Client: What is the target, and where is its site?

Consultant: It is UPF0235 protein CVV42_15280, from unclassified Candidatus Riflebacteria. The site spans helices, loops and a little strand, mixing hydrophobic side chains with charged ones and exposed backbone.

Client: Here is the target sequence, possibly one domain of the protein: MAAELCIKQTPEGSVIMVLAVVRSSRTEIVDLHQERCRIKVKGAPVDGEANAELTGFLAKTFGVPKSKVSLKQGQTSRQKAFLLRGLDYGQAVEILDGILNRKER

And here is the starting minibinder, 94 residues long: NEEEELKELVRKIWRKYRGSKAYKAFDRLFKNFVKENDVDDELYDKLKLKYRKFLVNFYKKYGGEEDKEIIKKYLKELKKDLEEVVEEYKKAKQ

How do they meet?

Consultant: Every structure and binding effect I describe is computed, not measured. The binder's first helix lies against target Gln9 and the stretch from Tyr89 to Glu94. Its second crosses Phe62, Gly63 and Ile95, and its third faces Pro65, Ser67, Lys68 and Arg85 to Gln91. Each round is compared with the incumbent, the best design so far.

Client: The first round is K31Q, in the binder's second helix. What happens?

Consultant: Predicted affinity falls sharply. Binder Lys31 rests against target Phe62 and Ile95, whereas glutamine reaches only Ile95, and binder Asp27 also stops packing against target Gln91. Lysine's long hydrocarbon stem probably covers this hydrophobic patch better than a shorter amide can.

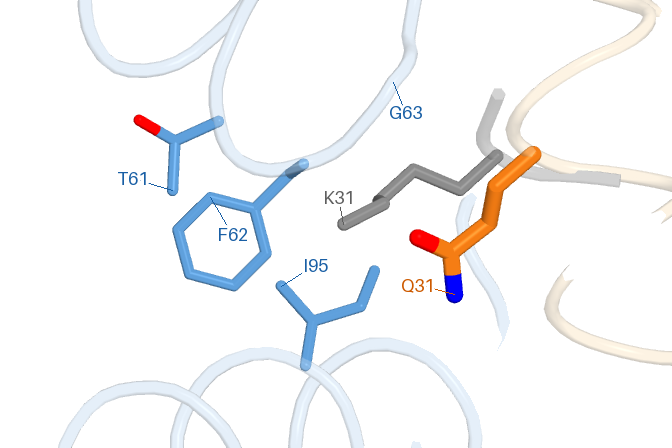
K31Q near target Phe62 and Ile95, with the old side chain gray, the new one orange and target residues blue. Dashes in these pictures mark polar contacts in a single prediction; the text follows the consensus of the predictions, so the two can differ.

Client: What about D41Y, in the third helix?

Consultant: It brings a steep fall in predicted affinity. Binder Asp41 hydrogen-bonds to target Ser67, packs against Lys68 and forms a salt bridge with Arg85, a natural fit for a small acid among basic neighbors. Tyrosine removes the charge and adds bulk, but the variant has no reliable pose, so the cause is uncertain.

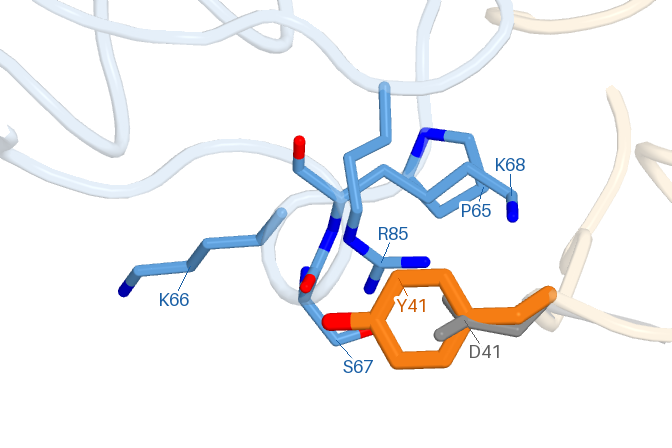
D41Y laid onto the incumbent's pose, near target Ser67, Lys68 and Arg85.

Client: And D41S with F54Q, both in that helix?

Consultant: Predicted affinity falls a long way, and the binder cannot be placed with confidence. Serine cannot reproduce binder Asp41's salt bridge to target Arg85. Binder Phe54 has no lasting target contact, though it might support the fold. Either mutation could be responsible.

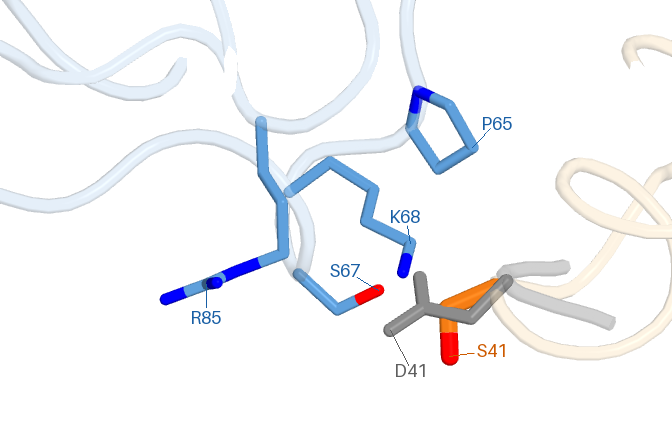
D41S near target Ser67, Lys68 and Arg85.

Client: What does R28L do in the second helix?

Consultant: Predicted affinity is essentially unchanged. Neither arginine nor leucine at binder position 28 keeps a steady hold on the target, so the lost charge seems to matter little. The starting design remains the incumbent.

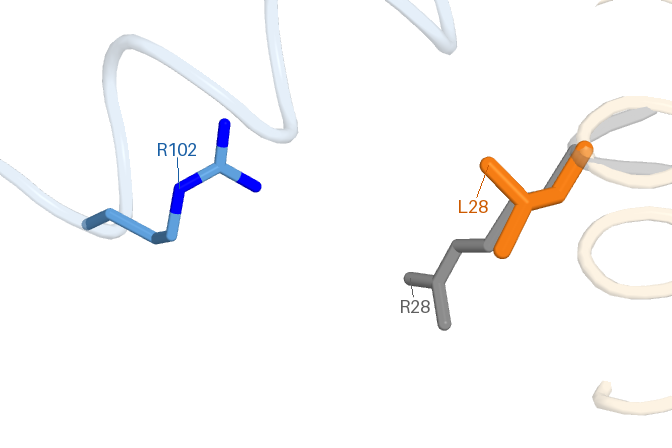
R28L with target Arg102.

Client: How about K35Q in the second helix, with D40N in the following loop?

Consultant: Predicted affinity rises, and both mutations are carried forward. Binder Lys35 lies against target Lys60 and Gly63, while Gln35 hydrogen-bonds to the Lys60 backbone. A neutral amide may be more comfortable beside a lysine than another positive charge is. Binder position 40 only grazes target Pro65 before and after, but its share of the gain cannot be separated.

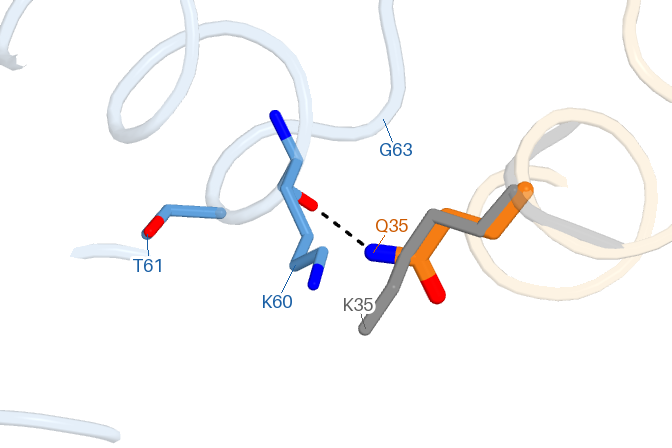
K35Q near target Lys60, Thr61 and Gly63.

Client: What comes of R52K, in the third helix?

Consultant: A large fall in predicted affinity. Both arginine and lysine at binder position 52 form a salt bridge with target Asp88, so the contacts don't explain it. Arginine's broad guanidinium group may offer better geometry, and in the starting design it also reaches the target's Gly86 backbone.

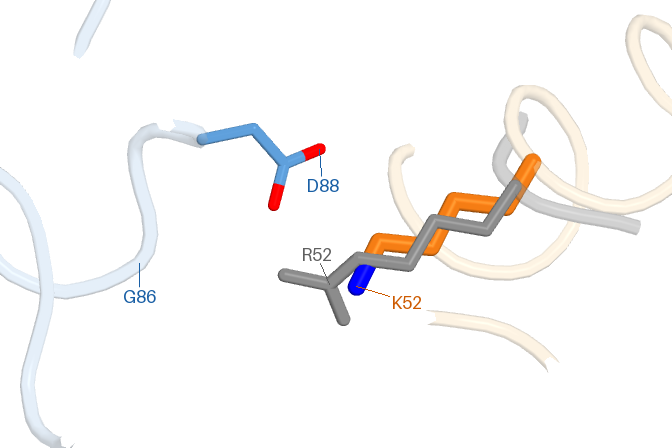
R52K near target Gly86 and Asp88.

Client: And D41T with Y44R, along the same helix?

Consultant: Predicted affinity falls heavily. No dependable pose emerges. In the incumbent, binder Tyr44 covers target Val64, Pro65 and Gly86, a surface suited to a flat ring. Arginine would bring positive charge near target Lys68 just as threonine removes binder Asp41's negative charge. That could be costly, though neither mutation is isolated.

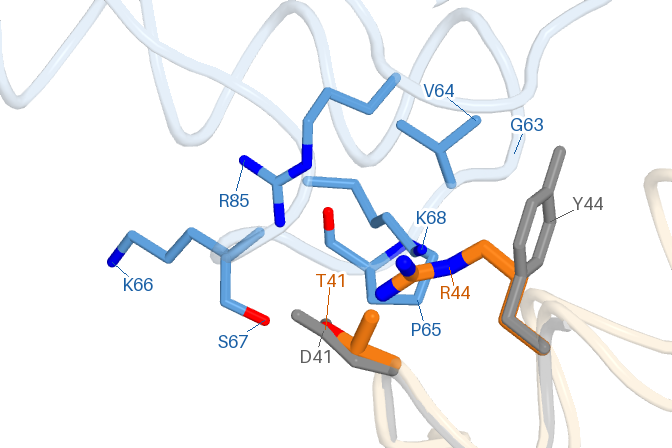
Y44R and D41T laid onto the incumbent's pose, near target Val64, Pro65, Lys68 and Arg85.

Client: What about K48Q in the third helix, plus E65S in a loop?

Consultant: This pair raises predicted affinity and joins the incumbent. Binder Lys48 has a salt bridge to target Asp88 and a hydrogen bond to Gln91. Gln48 keeps that hydrogen bond and trades the bridge for a bond to the target's Gly86 backbone, which plausibly suits an amide.

The gain comes despite binder Asp27 loosening from target Gln91 and binder Lys31 leaving target Phe62, so that Phe62 contact alone may not explain the first round. Binder position 65 has no steady target contact either way, but could contribute indirectly.

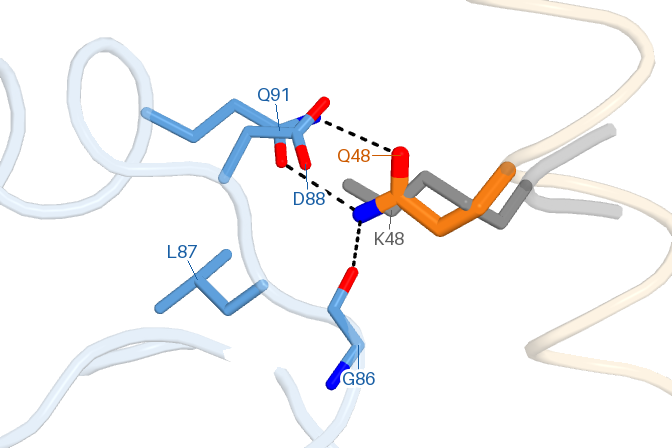
K48Q near target Gly86, Asp88 and Gln91.

Client: How does W14Y, in the first helix, fare with D41A?

Consultant: Predicted affinity falls steeply, leaving no trustworthy pose. Binder Trp14 spreads over target Tyr89, Gly90, Val93 and Glu94, and hydrogen-bonds to Glu94. Tyrosine's smaller ring may cover less, while alanine can make none of binder Asp41's polar bonds. The blame cannot be divided.

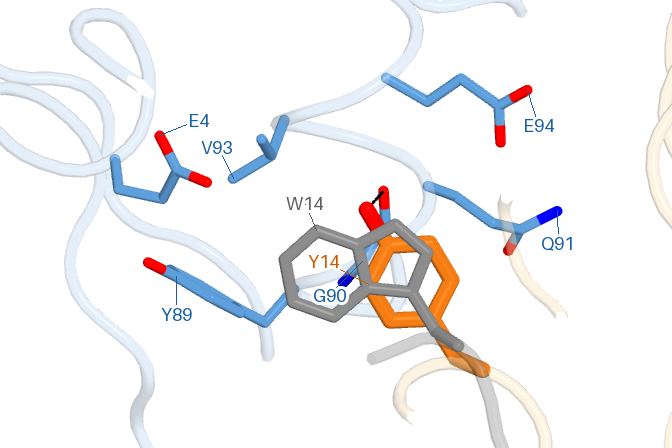
W14Y near target Tyr89, Gly90, Val93 and Glu94.

Client: And D41W with Y51Q, in the third helix?

Consultant: Here predicted affinity falls far below the incumbent's. Tryptophan gives up binder Asp41's pairing with target Ser67 and Arg85. Binder Tyr51 only brushes target Gln91, though its ring could matter to the fold. With the pose uncertain, both explanations are tentative.

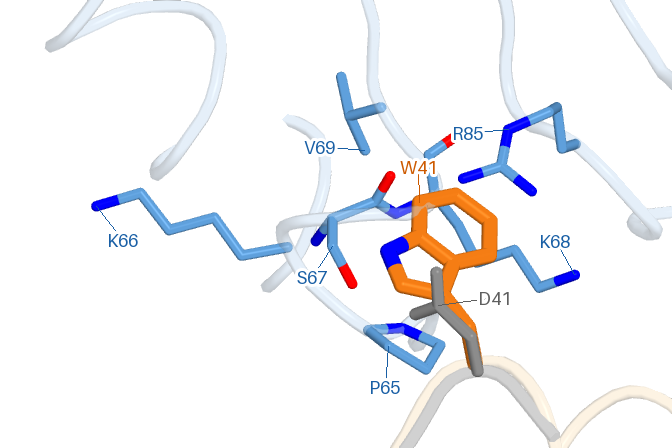
D41W laid onto the incumbent's pose, near target Ser67, Lys68 and Arg85.

Client: What happens with N40L and R52M?

Consultant: The fall in predicted affinity is large, and the binder has no convincing placement. Its loop residue Asn40 hardly meets target Pro65, but its Arg52 bonds to the target's Gly86 backbone and Asp88 side chain. Methionine offers length without charge or a hydrogen-bond donor. That makes it the likelier cause, though the leucine may contribute.

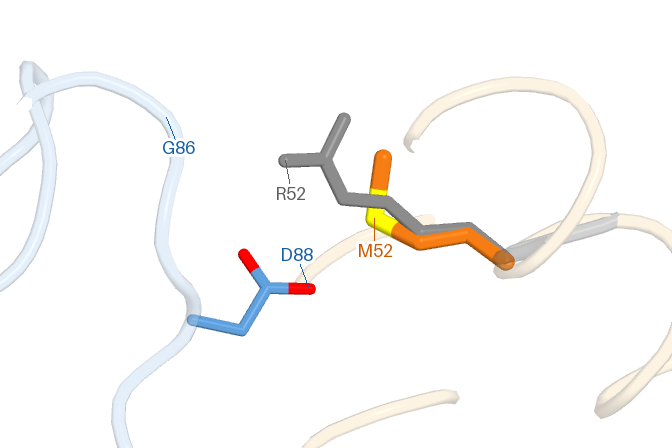
R52M laid onto the incumbent's pose, near target Gly86 and Asp88.

Client: What about D27V, in the second helix?

Consultant: Predicted affinity rises, giving a new incumbent. Binder Asp27 only skims target Gln91 and Glu94, whereas valine packs against Glu94 and Ile95. It probably helps to replace an acid beside a glutamate with a compact hydrophobic group.

The neighbors adjust too. Binder Tyr23 and Lys24 settle against target Glu94, and binder Lys31 regains target Phe62, while binder Trp14 and Arg18 let go of target Glu94.

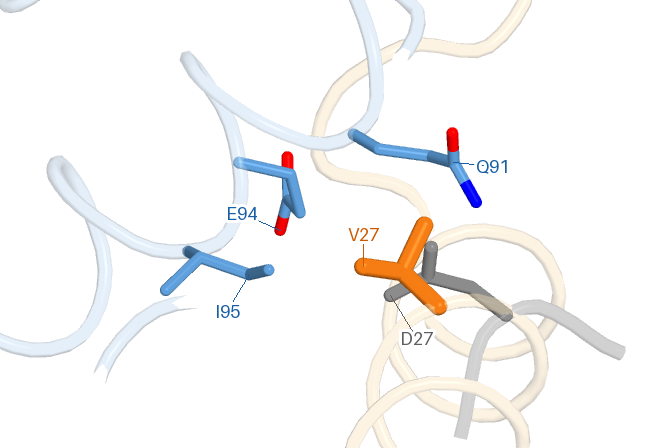
D27V near target Gln91, Glu94 and Ile95.

Client: And K24N in the second helix, with Y44V in the third?

Consultant: Predicted affinity falls markedly. Binder Lys24 leans on target Glu94, and binder Tyr44 covers target Val64, Pro65, Lys68 and Gly86. Both replacements are shorter, and valine seems unlikely to span the ring's footprint. The variant's pose is unresolved, however, and either loss could matter.

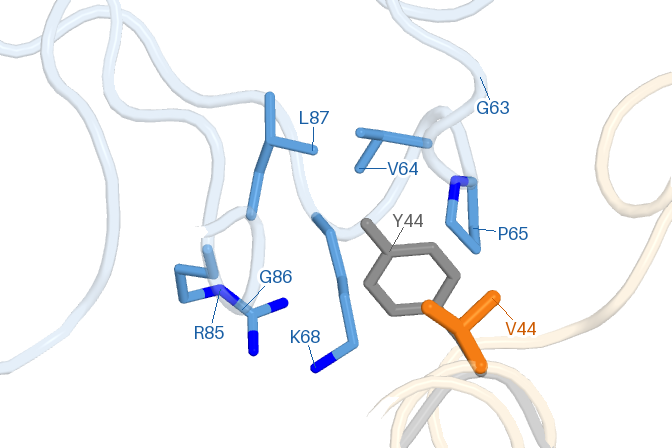
Y44V laid onto the incumbent's pose, near target Val64, Pro65, Lys68 and Gly86.

Client: How do K24R and D41F fare together?

Consultant: Predicted affinity holds about level, so the incumbent stays. Binder Arg24 packs against target Glu94 as the lysine does. Binder Phe41 loses the aspartate's hydrogen bond and salt bridge but lies against target Ser67, Lys68 and Arg85, so packing may compensate.

The acid is therefore not indispensable, and bulk alone cannot explain D41Y. Tyrosine's hydroxyl, the accompanying K24R or the mutations adopted since then could account for the difference.

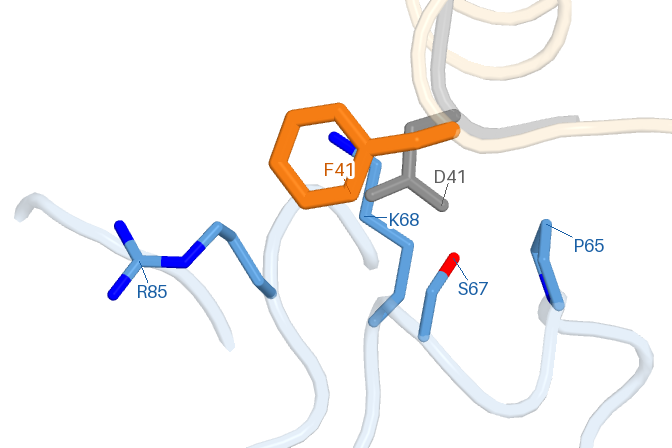
D41F near target Ser67, Lys68 and Arg85.

Client: What does R11L do in the first helix?

Consultant: It leaves predicted affinity about where it is and is not kept. Binder Arg11 packs against and hydrogen-bonds to target Gln9, while leucine only grazes Gln9 and Tyr89. Binder Arg18 loses target Asp97 and binder Lys24 loses target Glu94, but the binder's Gly19 backbone gains a hydrogen bond to that glutamate. These shifts may roughly cancel.

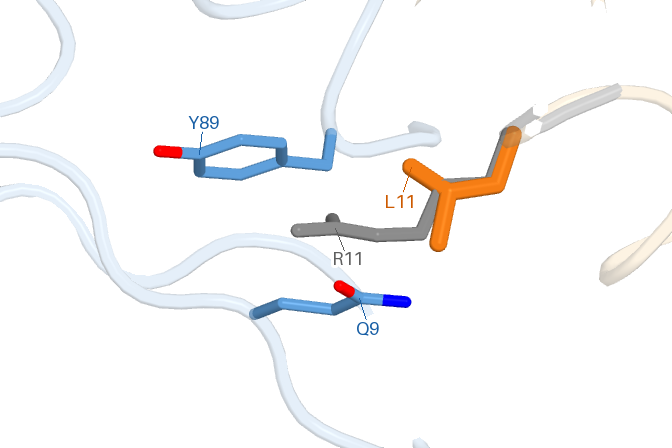
R11L near target Gln9 and Tyr89.

Client: And R18L with V39P, both in loops?

Consultant: There is no clear change in predicted affinity, and neither is adopted. Binder Arg18 forms salt bridges with target Glu4 and Asp97, whereas leucine packs against Met1, Glu4, Gly90, Val93 and Glu94. Binder position 39 just brushes target Pro65 in both forms.

Nearby, binder Trp14 trades target Val93 for Gln9, which binder Arg11 releases. Binder Gly19 gains a backbone bond to target Glu94, and binder Tyr23 meets target Gly90. New packing seems to offset the lost charge pairing.

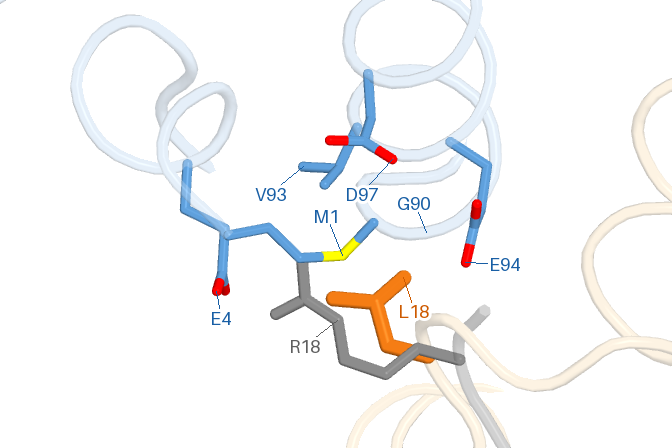
R18L near target Met1, Glu4, Val93, Glu94 and Asp97.

Client: Which design is best overall?

Consultant: The one carrying D27V, K35Q, D40N, K48Q and E65S. Its predicted affinity is far above the starting design's, and its interface is modelled with confidence.

Its sequence is: NEEEELKELVRKIWRKYRGSKAYKAFVRLFKNFVQENDVNDELYDKLQLKYRKFLVNFYKKYGGSEDKEIIKKYLKELKKDLEEVVEEYKKAKQ

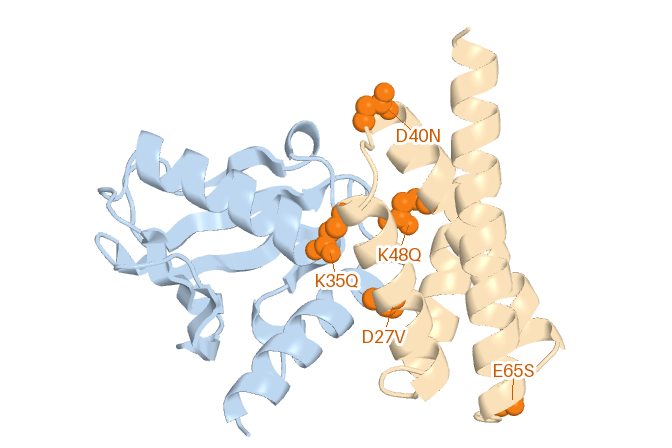
The final complex, with the target pale blue, the binder pale orange and side chains that differ from the start as orange spheres.

Client: So what does this target want from a binder?

Consultant: The predictions favor a small hydrophobic side chain at binder position 27, against target Glu94 and Ile95, and a long lysine at 31, over Phe62 and Ile95. They favor arginine at binder 52, facing target Asp88 and Gly86. Glutamines at binder 35 and 48 suit the exposed backbone of target Lys60 and Gly86, although each arrives with a second mutation.

Binder Trp14, over target Tyr89 to Val93, and binder Tyr44, over target Val64 and Pro65, look worth keeping as large rings, with the caveat that each is only changed in a pair. Aspartate is the safest choice at binder 41, facing target Ser67, Lys68 and Arg85, though phenylalanine is tolerated alongside K24R. Binder positions 11, 18 and 28 appear more forgiving.

The predictions argue against an acid at binder 27, glutamine at 31, lysine at 52 even though it keeps the charge, and most replacements tried at 41.